# Minibinder recognition of a Sphingobium helix-turn-helix protein

The target was a helix-turn-helix domain-containing protein from Sphingobium.

Target sequence: MASNYPNSPGAYPVDTSIAAADAVAPSVSYLQKLILAVLRSVGAYGATGDEIAERLGWERFRVRPRTSELRVLRKIVDSGARRKSQSGIASIVWVLAEHAPKGGDA

Starting binder sequence: SDEENEASLSPAERKLRMQHADLLDELIDFTARPGVTPEEARRKYEEVKRKGKEKRFSASQMRTLDNIFRQYEKRAAQ

Modelled complex:
Amino acid sequence: MASNYPNSPGAYPVDTSIAAADAVAPSVSYLQKLILAVLRSVGAYGATGDEIAERLGWERFRVRPRTSELRVLRKIVDSGARRKSQSGIASIVWVLAEHAPKGGDA
Amino acid sequence: SDEENEASLSPAERKLRMQHADLLDELIDFTARPGVTPEEARRKYEEVKRKGKEKRFSASQMRTLDNIFRQYEKRAAQ
């Protein structure tokens, strides 16, 4: 009896905040719009935070707060893919929500 | 932070940010299209930079435009 239930009861079905995010999202900040433009141009291939920073000419640390905000707003999602960044560490590949993997759709 | 201060921006500053986002999006979209030649991409970039100078984009806004075009050039040379 794994002491753990199979874990992760929060990873699935539907976060009740989805509707709230939609209700808030008619206007994104200027910096968020720039990230969305990059992600639109790369389509389903997506981009890591470092790739986003490189295309925008930003310092790397500037991207993460924006992608965190955009994920909460449900404008971008973790594609499930990983690519190595400049540091050599595998990083999340972000895509626009319209390119979300279909298998986990809620 | 800049995001939290966005609501306190003057109307002119908000308009300038919108214009920059639109021009950046236009440049990104244009240079990502298959079939665009380097000459066409350079012409679009020069057009966007000229508009940014007329509108008095900040140094940071202009750098973003420049970097987008440099990224295009790197890919076109490969």
């Amino acid at each position: 009896m794994a002491s753990n239930y199979p874990n992760s009861p929060g990873a699935y079905p539907v976060d009740t905040s989805i509707a709230a995010a939609d209700a808030v999202a008619p206007s994104v900040s200027y910096l968020q719009k720039l990230i969305l433009a990059v992600l639109r141009s790369v389509g389903a291939y997506g981009a890591t935070g470092d790739e986003i920073a490189e295309r925008l000419g930003w310092e790397r640390f500037r991207v993460r707060p924006r992608t965190s905000e955009l994920r909460v707003l449900r404008k971008i999602v973790d594609s499930g893919a990983r690519r190595k960044s400049q540091s050599g560490i595998a990083s999340i590949v972000w895509v626009l929500a319209e390119h979300a993997p279909k298998g986990g759709d809620a | 932070s800049d995001e939290e201060n966005e609501a306190s921006l003057s109307p002119a500053e908000r308009k300038l940010r919108m214009q920059h986002a639109d021009l950046l999006d236009e440049l990104i979209d244009f240079t990502a299209r298959p079939g665009v030649t380097p000459e066409e991409a350079r012409r679009k970039y020069e057009e966007v930079k000229r508009k940014g100078k007329e509108k008095r984009f900040s140094a940071s806004q202009m750098r973003t435009l420049d970097n987008i075009f440099r990224q295009y050039e790197k890919r076109a040379a490969q």

Nothing was tested at the bench: all structures and all effects on binding are computed predictions.

## 1. D2N, R17Y and N67V

The first candidate combined D2N, R17Y and N67V, and predicted binding was far weaker than for the starting design, which remained the template. Binder D2 had formed a salt bridge with target R62, binder R17 had rested against target Y30, and binder N67 had hydrogen-bonded to the backbone of target E54 and R55. Asparagine lacks the charge for that bridge, and a valine side chain cannot hydrogen-bond. The candidate could not be placed reliably, and no one swap could be blamed.

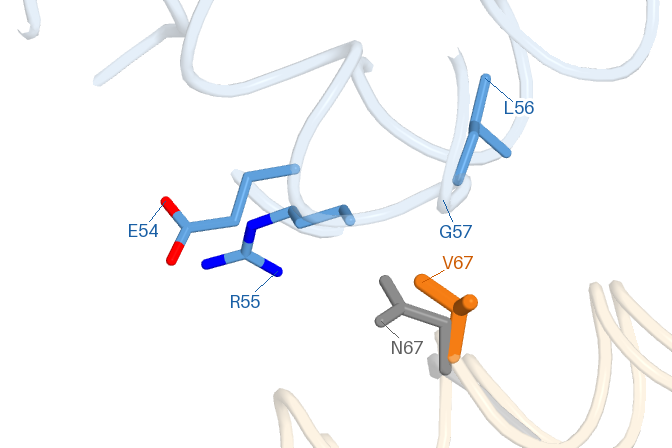
N67V beside target E54, R55 and L56, with the old side chain gray, the new one orange and target residues blue. Here and below, any dashes link polar atoms that lie close in one sampled model; the text follows the consensus of the predictions, so the two can differ.

## 2. H20Q, A21V and I68V

With H20Q, A21V and I68V, the design ranked lower. In the binder's second helix, H20 had hydrogen-bonded to target Y30 and lain against both Y30 and L34. Binder A21 had grazed target Y30, and binder I68 had grazed target R55. Losing the histidine ring or enlarging its neighbour may have spoiled the fit around the tyrosine, but the new contacts were uncertain.

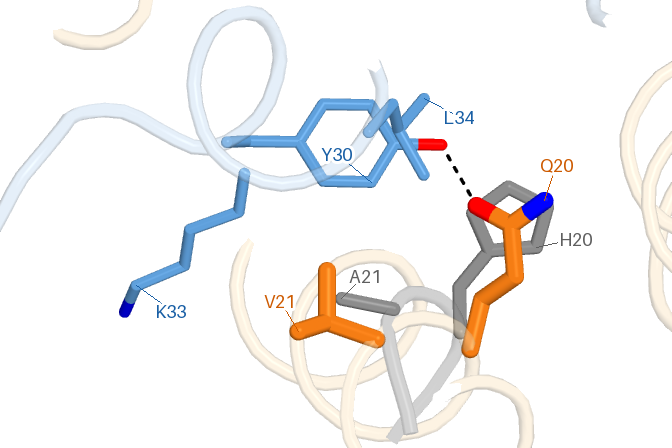
H20Q and A21V with target Y30, K33 and L34.

## 3. E6G, A21G and N67Q

The predicted effect of E6G, A21G and N67Q was strongly negative, and no dependable arrangement emerged. Binder E6 had touched target S29 and hydrogen-bonded to the backbone of target Y30. Glycine removes such side-chain contacts and tends to loosen helices, here the binder's first two. Glutamine at binder position 67 kept the amide but extended it by one carbon, possibly too far for the target backbone.

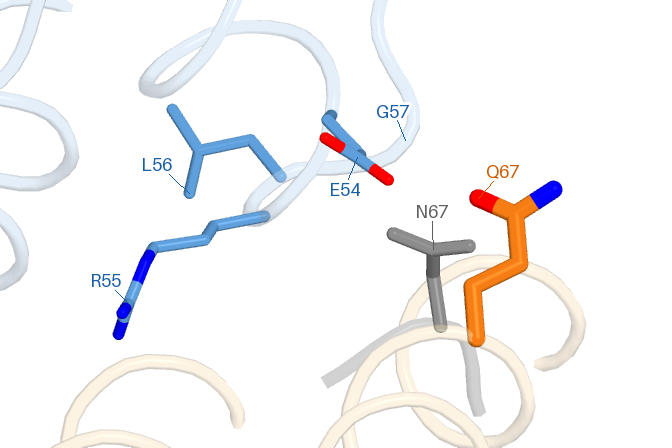
N67Q with target E54, R55, L56 and G57.

## 4. R17K, I68A and Q71K

A candidate carrying R17K, I68A and Q71K ranked far lower. Binder R17 had lain against target Y30, while I68 and Q71, in the binder's fourth helix, had met target R55, the former only lightly. Lysine at 71 could have brought repulsive charge near that arginine, and alanine offers little nonpolar surface. Without a trustworthy model of the complex, these explanations remained conjecture.

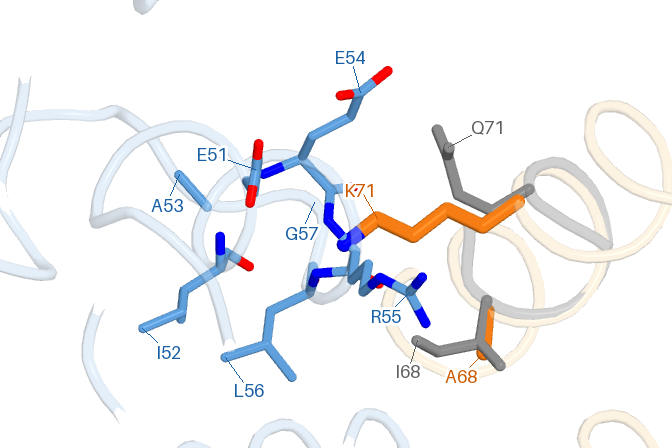
Q71K and I68A with the target stretch from E51 to G57.

## 5. I28V

The single swap I28V made predicted binding far stronger, and this candidate became the template. In the binder's second helix, isoleucine had leaned on target A37. Valine instead met target R40 and S41, a turn further along the same target helix. Elsewhere, binder H20 lost touch with target L34, and binder T64 no longer nestled against target L56. Removing one carbon while keeping a branched, nonpolar side chain probably let the helices settle together more comfortably.

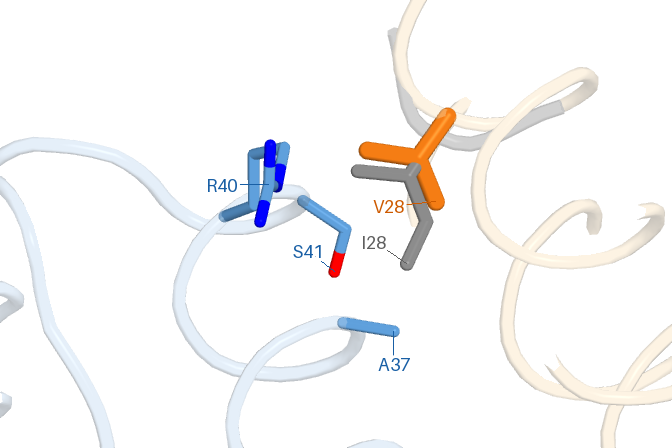
I28V with target A37, R40 and S41.

## 6. E6R, L24W and D29V

Together, E6R, L24W and D29V were predicted to be severely damaging. In the template, binder E6 had brushed target S29 and Y30, binder L24 had covered target A37, and binder D29 had paired with target R40. Valine cannot sustain that salt bridge, tryptophan may have crowded the helices, and arginine added positive charge opposite a basic surface. The complex was too uncertain to distinguish these possibilities.

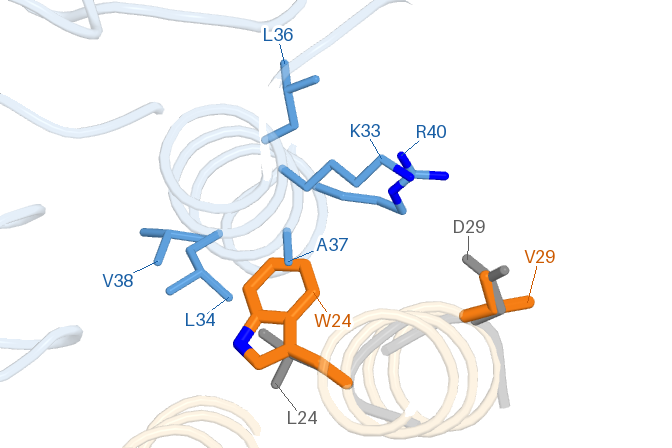
L24W and D29V with target K33, L34, A37 and R40.

## 7. A21H and N67D

Predicted binding fell steeply with A21H and N67D, and the binder's position became unclear. Binder A21 had fitted against target Y30 and K33, where a histidine ring might lack room. Binder N67 had touched target R55 and hydrogen-bonded to the backbone of E54 and R55. Those residues end a target helix, where exposed carbonyls typically need a hydrogen-bond donor. Aspartate has asparagine's shape but cannot normally donate.

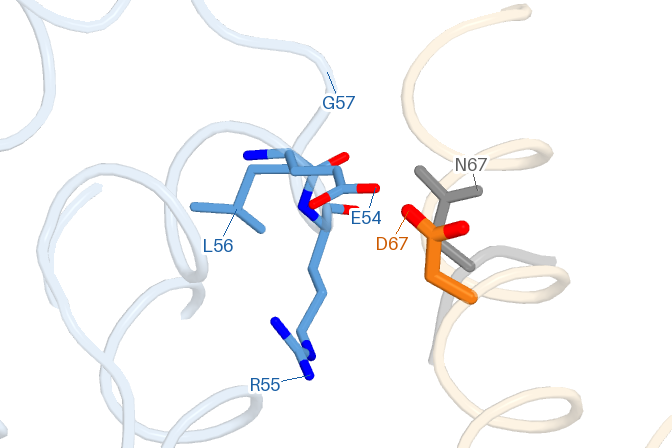
N67D with target E54, R55, L56 and G57.

## 8. E3D, V28S and N67T

The swaps E3D, V28S and N67T ranked far below the template and left the binding geometry unresolved. Binder E3 had made only glancing contact with target L31. Serine at binder position 28 offered less nonpolar surface to target R40 and S41, and threonine at 67 replaced the backbone-binding amide with a shorter hydroxyl-bearing side chain. Either of these last two changes could plausibly have driven the decline.

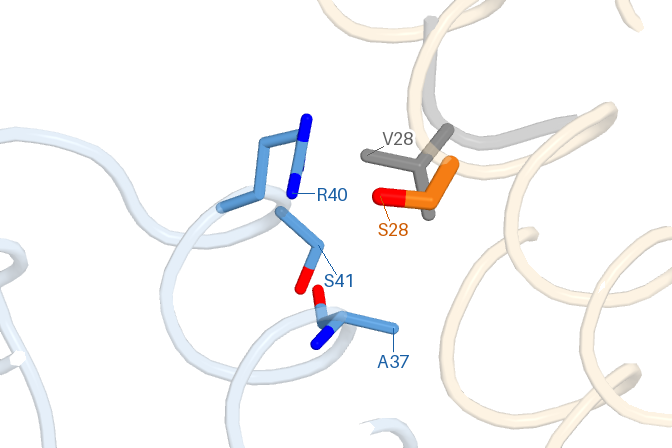
V28S with target A37, R40 and S41.

## 9. R75L

On its own, R75L had a large negative predicted effect. Binder R75, near the end of the fourth helix, had lain against target V42. Leucine might seem a natural partner for valine, yet the candidate found no convincing placement. Arginine's reach or polar tip may have mattered, although the V42 contact alone did not explain the loss.

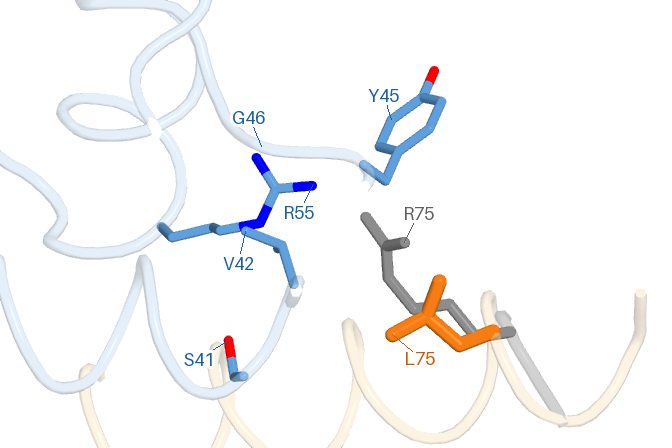
R75L with target S41, V42 and R55.

## 10. N67Q, I68L and R75Q

Combining N67Q, I68L and R75Q made predicted binding much weaker. Binder Q67 still touched target R55 but lacked asparagine's backbone hydrogen bonds. Binder L68 kept isoleucine's contact with target V38 and lost that with S41, while binder Q75 only skimmed target S41 and V42. Binder L24 also parted from target A37. These modest chemical changes apparently loosened the interface at several points, though their shares could not be separated.

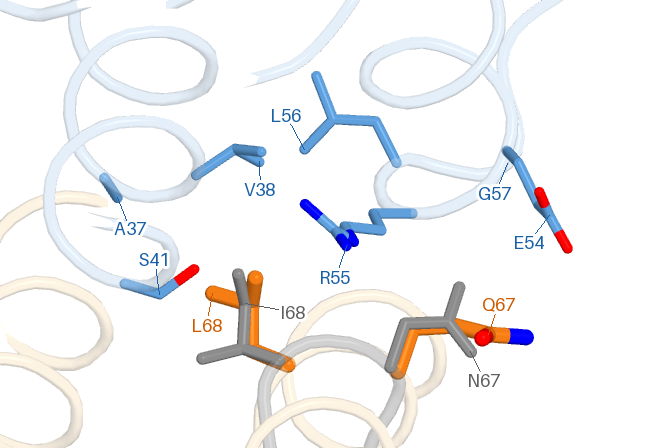
N67Q and I68L with target V38, S41, E54 and R55.

## 11. N5E and D25Q

The pair N5E and D25Q ranked higher and was carried into the template. Binder N5 had lacked a steady partner, whereas E5 came lightly against target R62, an electrostatically suitable neighbour. Binder D25 had by now only brushed target A37 and R40, and Q25 made no lasting contact. Binder V28 and I68 both gained contact with target A37, while binder N67 lost its hydrogen bond to target E54. The benefit may have been indirect and could not be assigned to either swap.

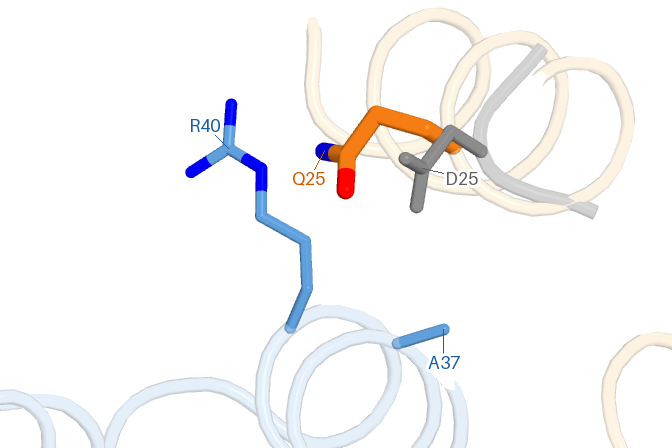
D25Q with target A37 and R40.

## 12. I68F

I68F was predicted to be damaging. Isoleucine in the binder's fourth helix had fitted against target A37 and V38, but phenylalanine met target S41 instead. Binder Q71 lost its hydrogen bond to target R55, and binder R75 left target V42. Gains elsewhere, including binder M18 against target K33 and binder H20 against target L34, did not compensate. The ring seemed poorly shaped for the spot isoleucine had occupied.

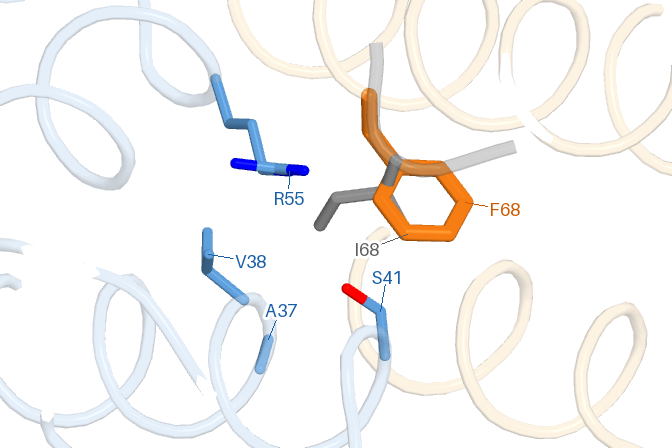
I68F with target A37, V38, S41 and R55.

## 13. Q71L

Q71L was predicted to be tolerated, ranking about level with the template, which was kept. Binder Q71 had touched target V42 and hydrogen-bonded to target R55. Leucine made nonpolar contact with both, suggesting that packing could substitute for the hydrogen bond here.

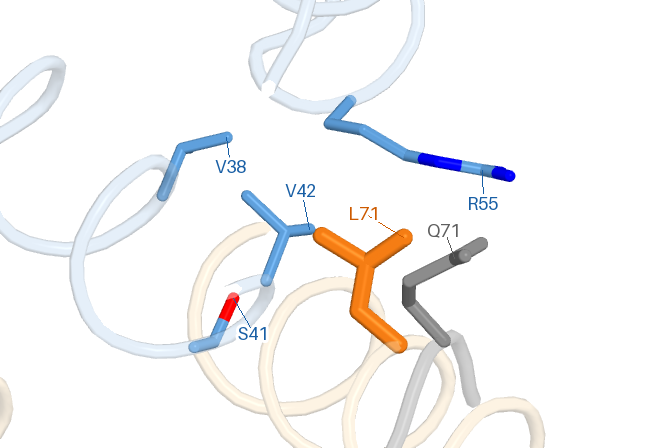
Q71L with target V38, S41, V42 and R55.

## 14. A7S and N67E

With A7S and N67E, predicted binding was far weaker and the complex poorly defined. Binder A7 had no persistent target contact, whereas binder N67 had touched target R55 and hydrogen-bonded to its backbone. Glutamate might attract the arginine side chain but could not donate to a backbone carbonyl. That made N67E the likelier cause, although serine could also have weakened the binder's first helix.

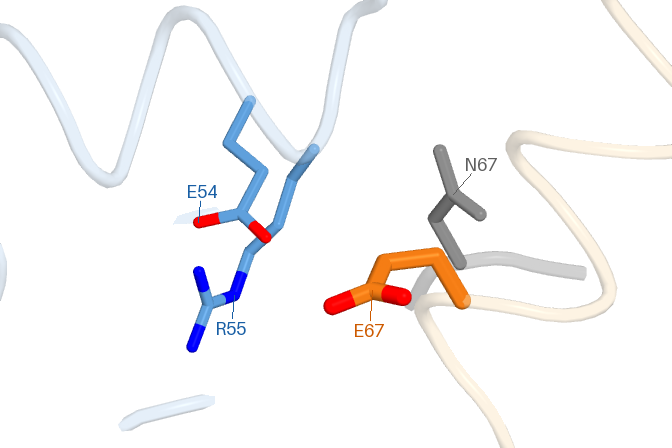
N67E with target E54 and R55.

## 15. R14I and I68K

The candidate bearing R14I and I68K ranked much lower. Binder R14 had made no steady contact with the target, while binder I68 had sat against target A37 and V38. A lysine charge would be costly to bury on that nonpolar patch, though this remained an inference because the new arrangement was unreliable.

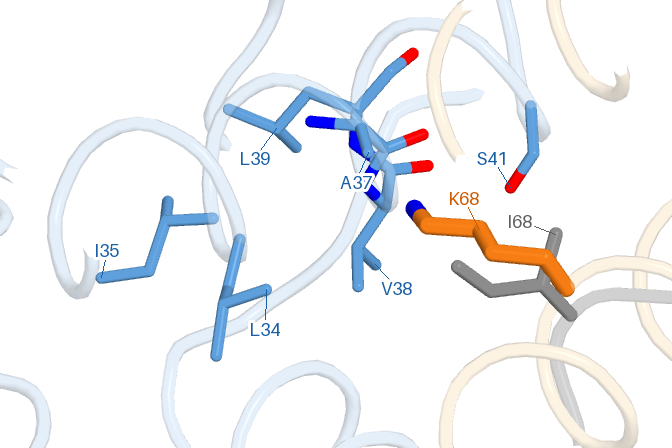
I68K with target L34, A37, V38 and S41.

## 16. V28I

Restoring the original residue with V28I was predicted to be strongly damaging. Binder V28 had touched target A37 and R40, whereas isoleucine touched A37 and S41. Binder M18 gained contact with target K33, but binder I68 lost target A37 and binder R75 lost target V42. The extra carbon appeared to disturb the neighbouring helix too. Valine had now outranked isoleucine in two backgrounds.

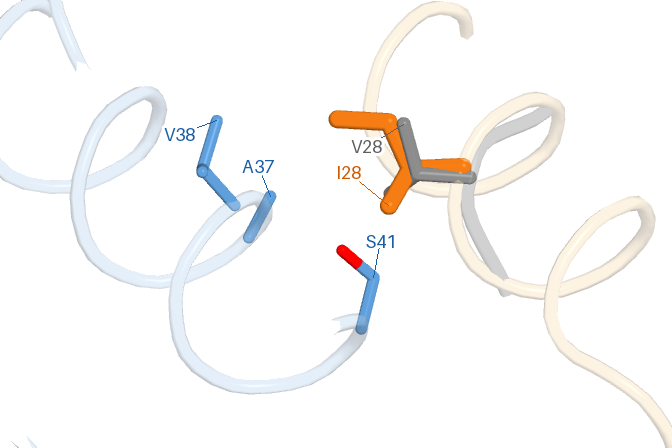
V28I with target A37, V38 and S41.

## 17. K51I, T64V and L65Y

K51I, T64V and L65Y were together predicted to be advantageous, and all three entered the template. Binder T64 had only grazed target R55 and L56; valine, similar in shape but nonpolar, settled against L56. Binder positions 51 and 65 had no steady target contact before or after.

Further away, binder M18 gained contacts with target Y30 and K33, and binder D22 formed a salt bridge with that lysine. Binder V28 and I68 lost target A37, and binder R75 lost target V42. Better nonpolar pairing at 64 was a plausible contributor, but the other swaps may have helped by adjusting the binder's fold.

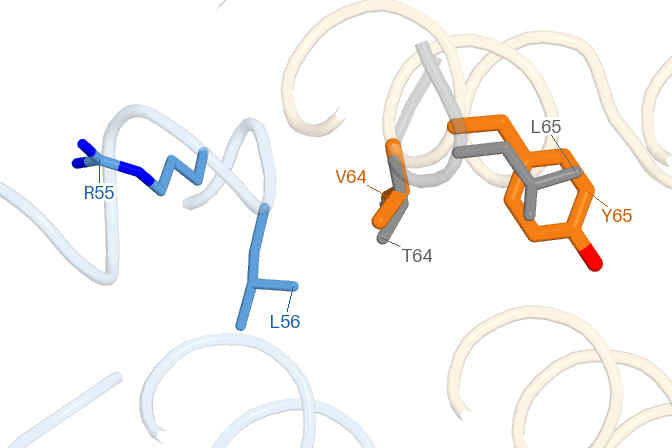
T64V and L65Y with target R55 and L56.

## 18. E6S, L24A and Q25H

The predicted effect of E6S, L24A and Q25H was negative. Binder S6 lost glutamate's faint contact with target Y30, and binder A24 only brushed target A37, which leucine had covered. Binder Q25 had grazed target A37 and R40, whereas H25 lay against target K33, L36 and A37 and hydrogen-bonded to R40 and the backbone of K33 and A37.

The binder shifted, however. Its H20 gained target L34 and its Q71 gained target S41 and V42, but its N67 lost a hydrogen bond to target E54, and its I68 left target V38 and R55. The new contacts apparently did not repay those losses.

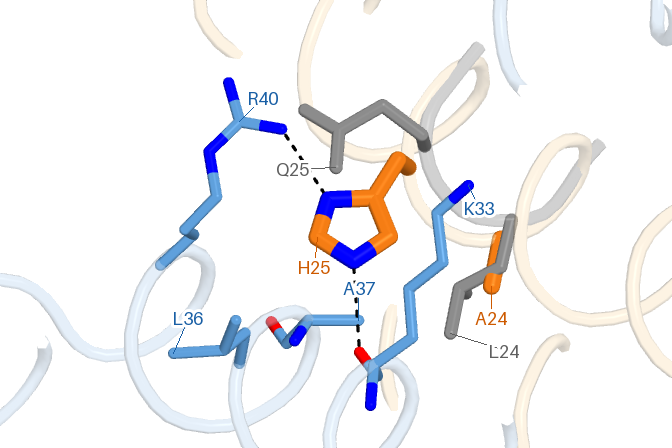
Q25H and L24A with target K33, L36, A37 and R40.

## The resulting design

The best design was candidate 17, carrying N5E, D25Q, I28V, K51I, T64V and L65Y. It ranked far above the start, with a confidently predicted interface.

Final binder sequence: SDEEEEASLSPAERKLRMQHADLLQELVDFTARPGVTPEEARRKYEEVKRIGKEKRFSASQMRVYDNIFRQYEKRAAQ

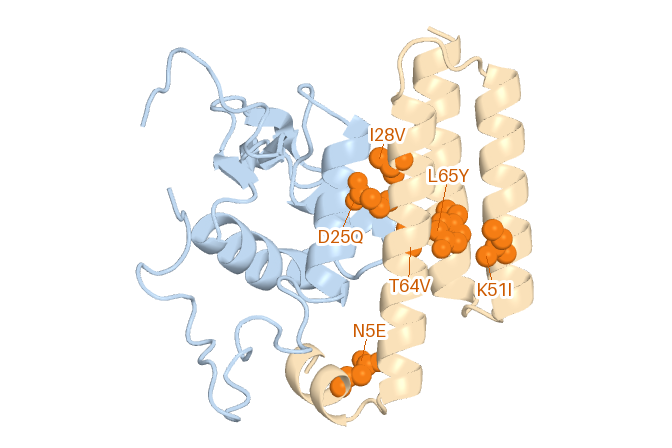
The whole final complex, with the target pale blue, the binder pale orange and side chains that differ from the start as orange spheres.

## What the target wants from a binder

The predictions favored a close fit to the target helix running from Y30 to V42. The clearest preference was valine at binder position 28, against target R40 and S41. Isoleucine at binder position 68 suited target V38 and R55 and outranked phenylalanine. With less direct evidence, the favored design also placed binder L24 over target A37 and binder V64 against target L56. Around target Y30, it used packing from binder R17, M18 and the small A21, and hydrogen bonds from binder H20 and Q61.

Near target E54 and R55, the predictions favored asparagine at binder position 67, hydrogen-bonding to their backbone. Every candidate that replaced it ranked far lower, although each carried other swaps. Binder position 71 accepted glutamine or leucine. Position 75 favored arginine over leucine, and in the final model it hydrogen-bonded to the backbone of target S41 despite the like charge of nearby target R55. Acidic residues complemented the target's basic surface, pairing binder D2 with target R62 and R66, binder E3 with target R66, binder D22 with target K33, and binder D29 with target R40.

The predictions argued against extra bulk at binder positions 28 and 68 and, more tentatively, against losing the asparagine at 67, burying charge on the nonpolar patch, or gaining local contacts at the expense of the overall fit.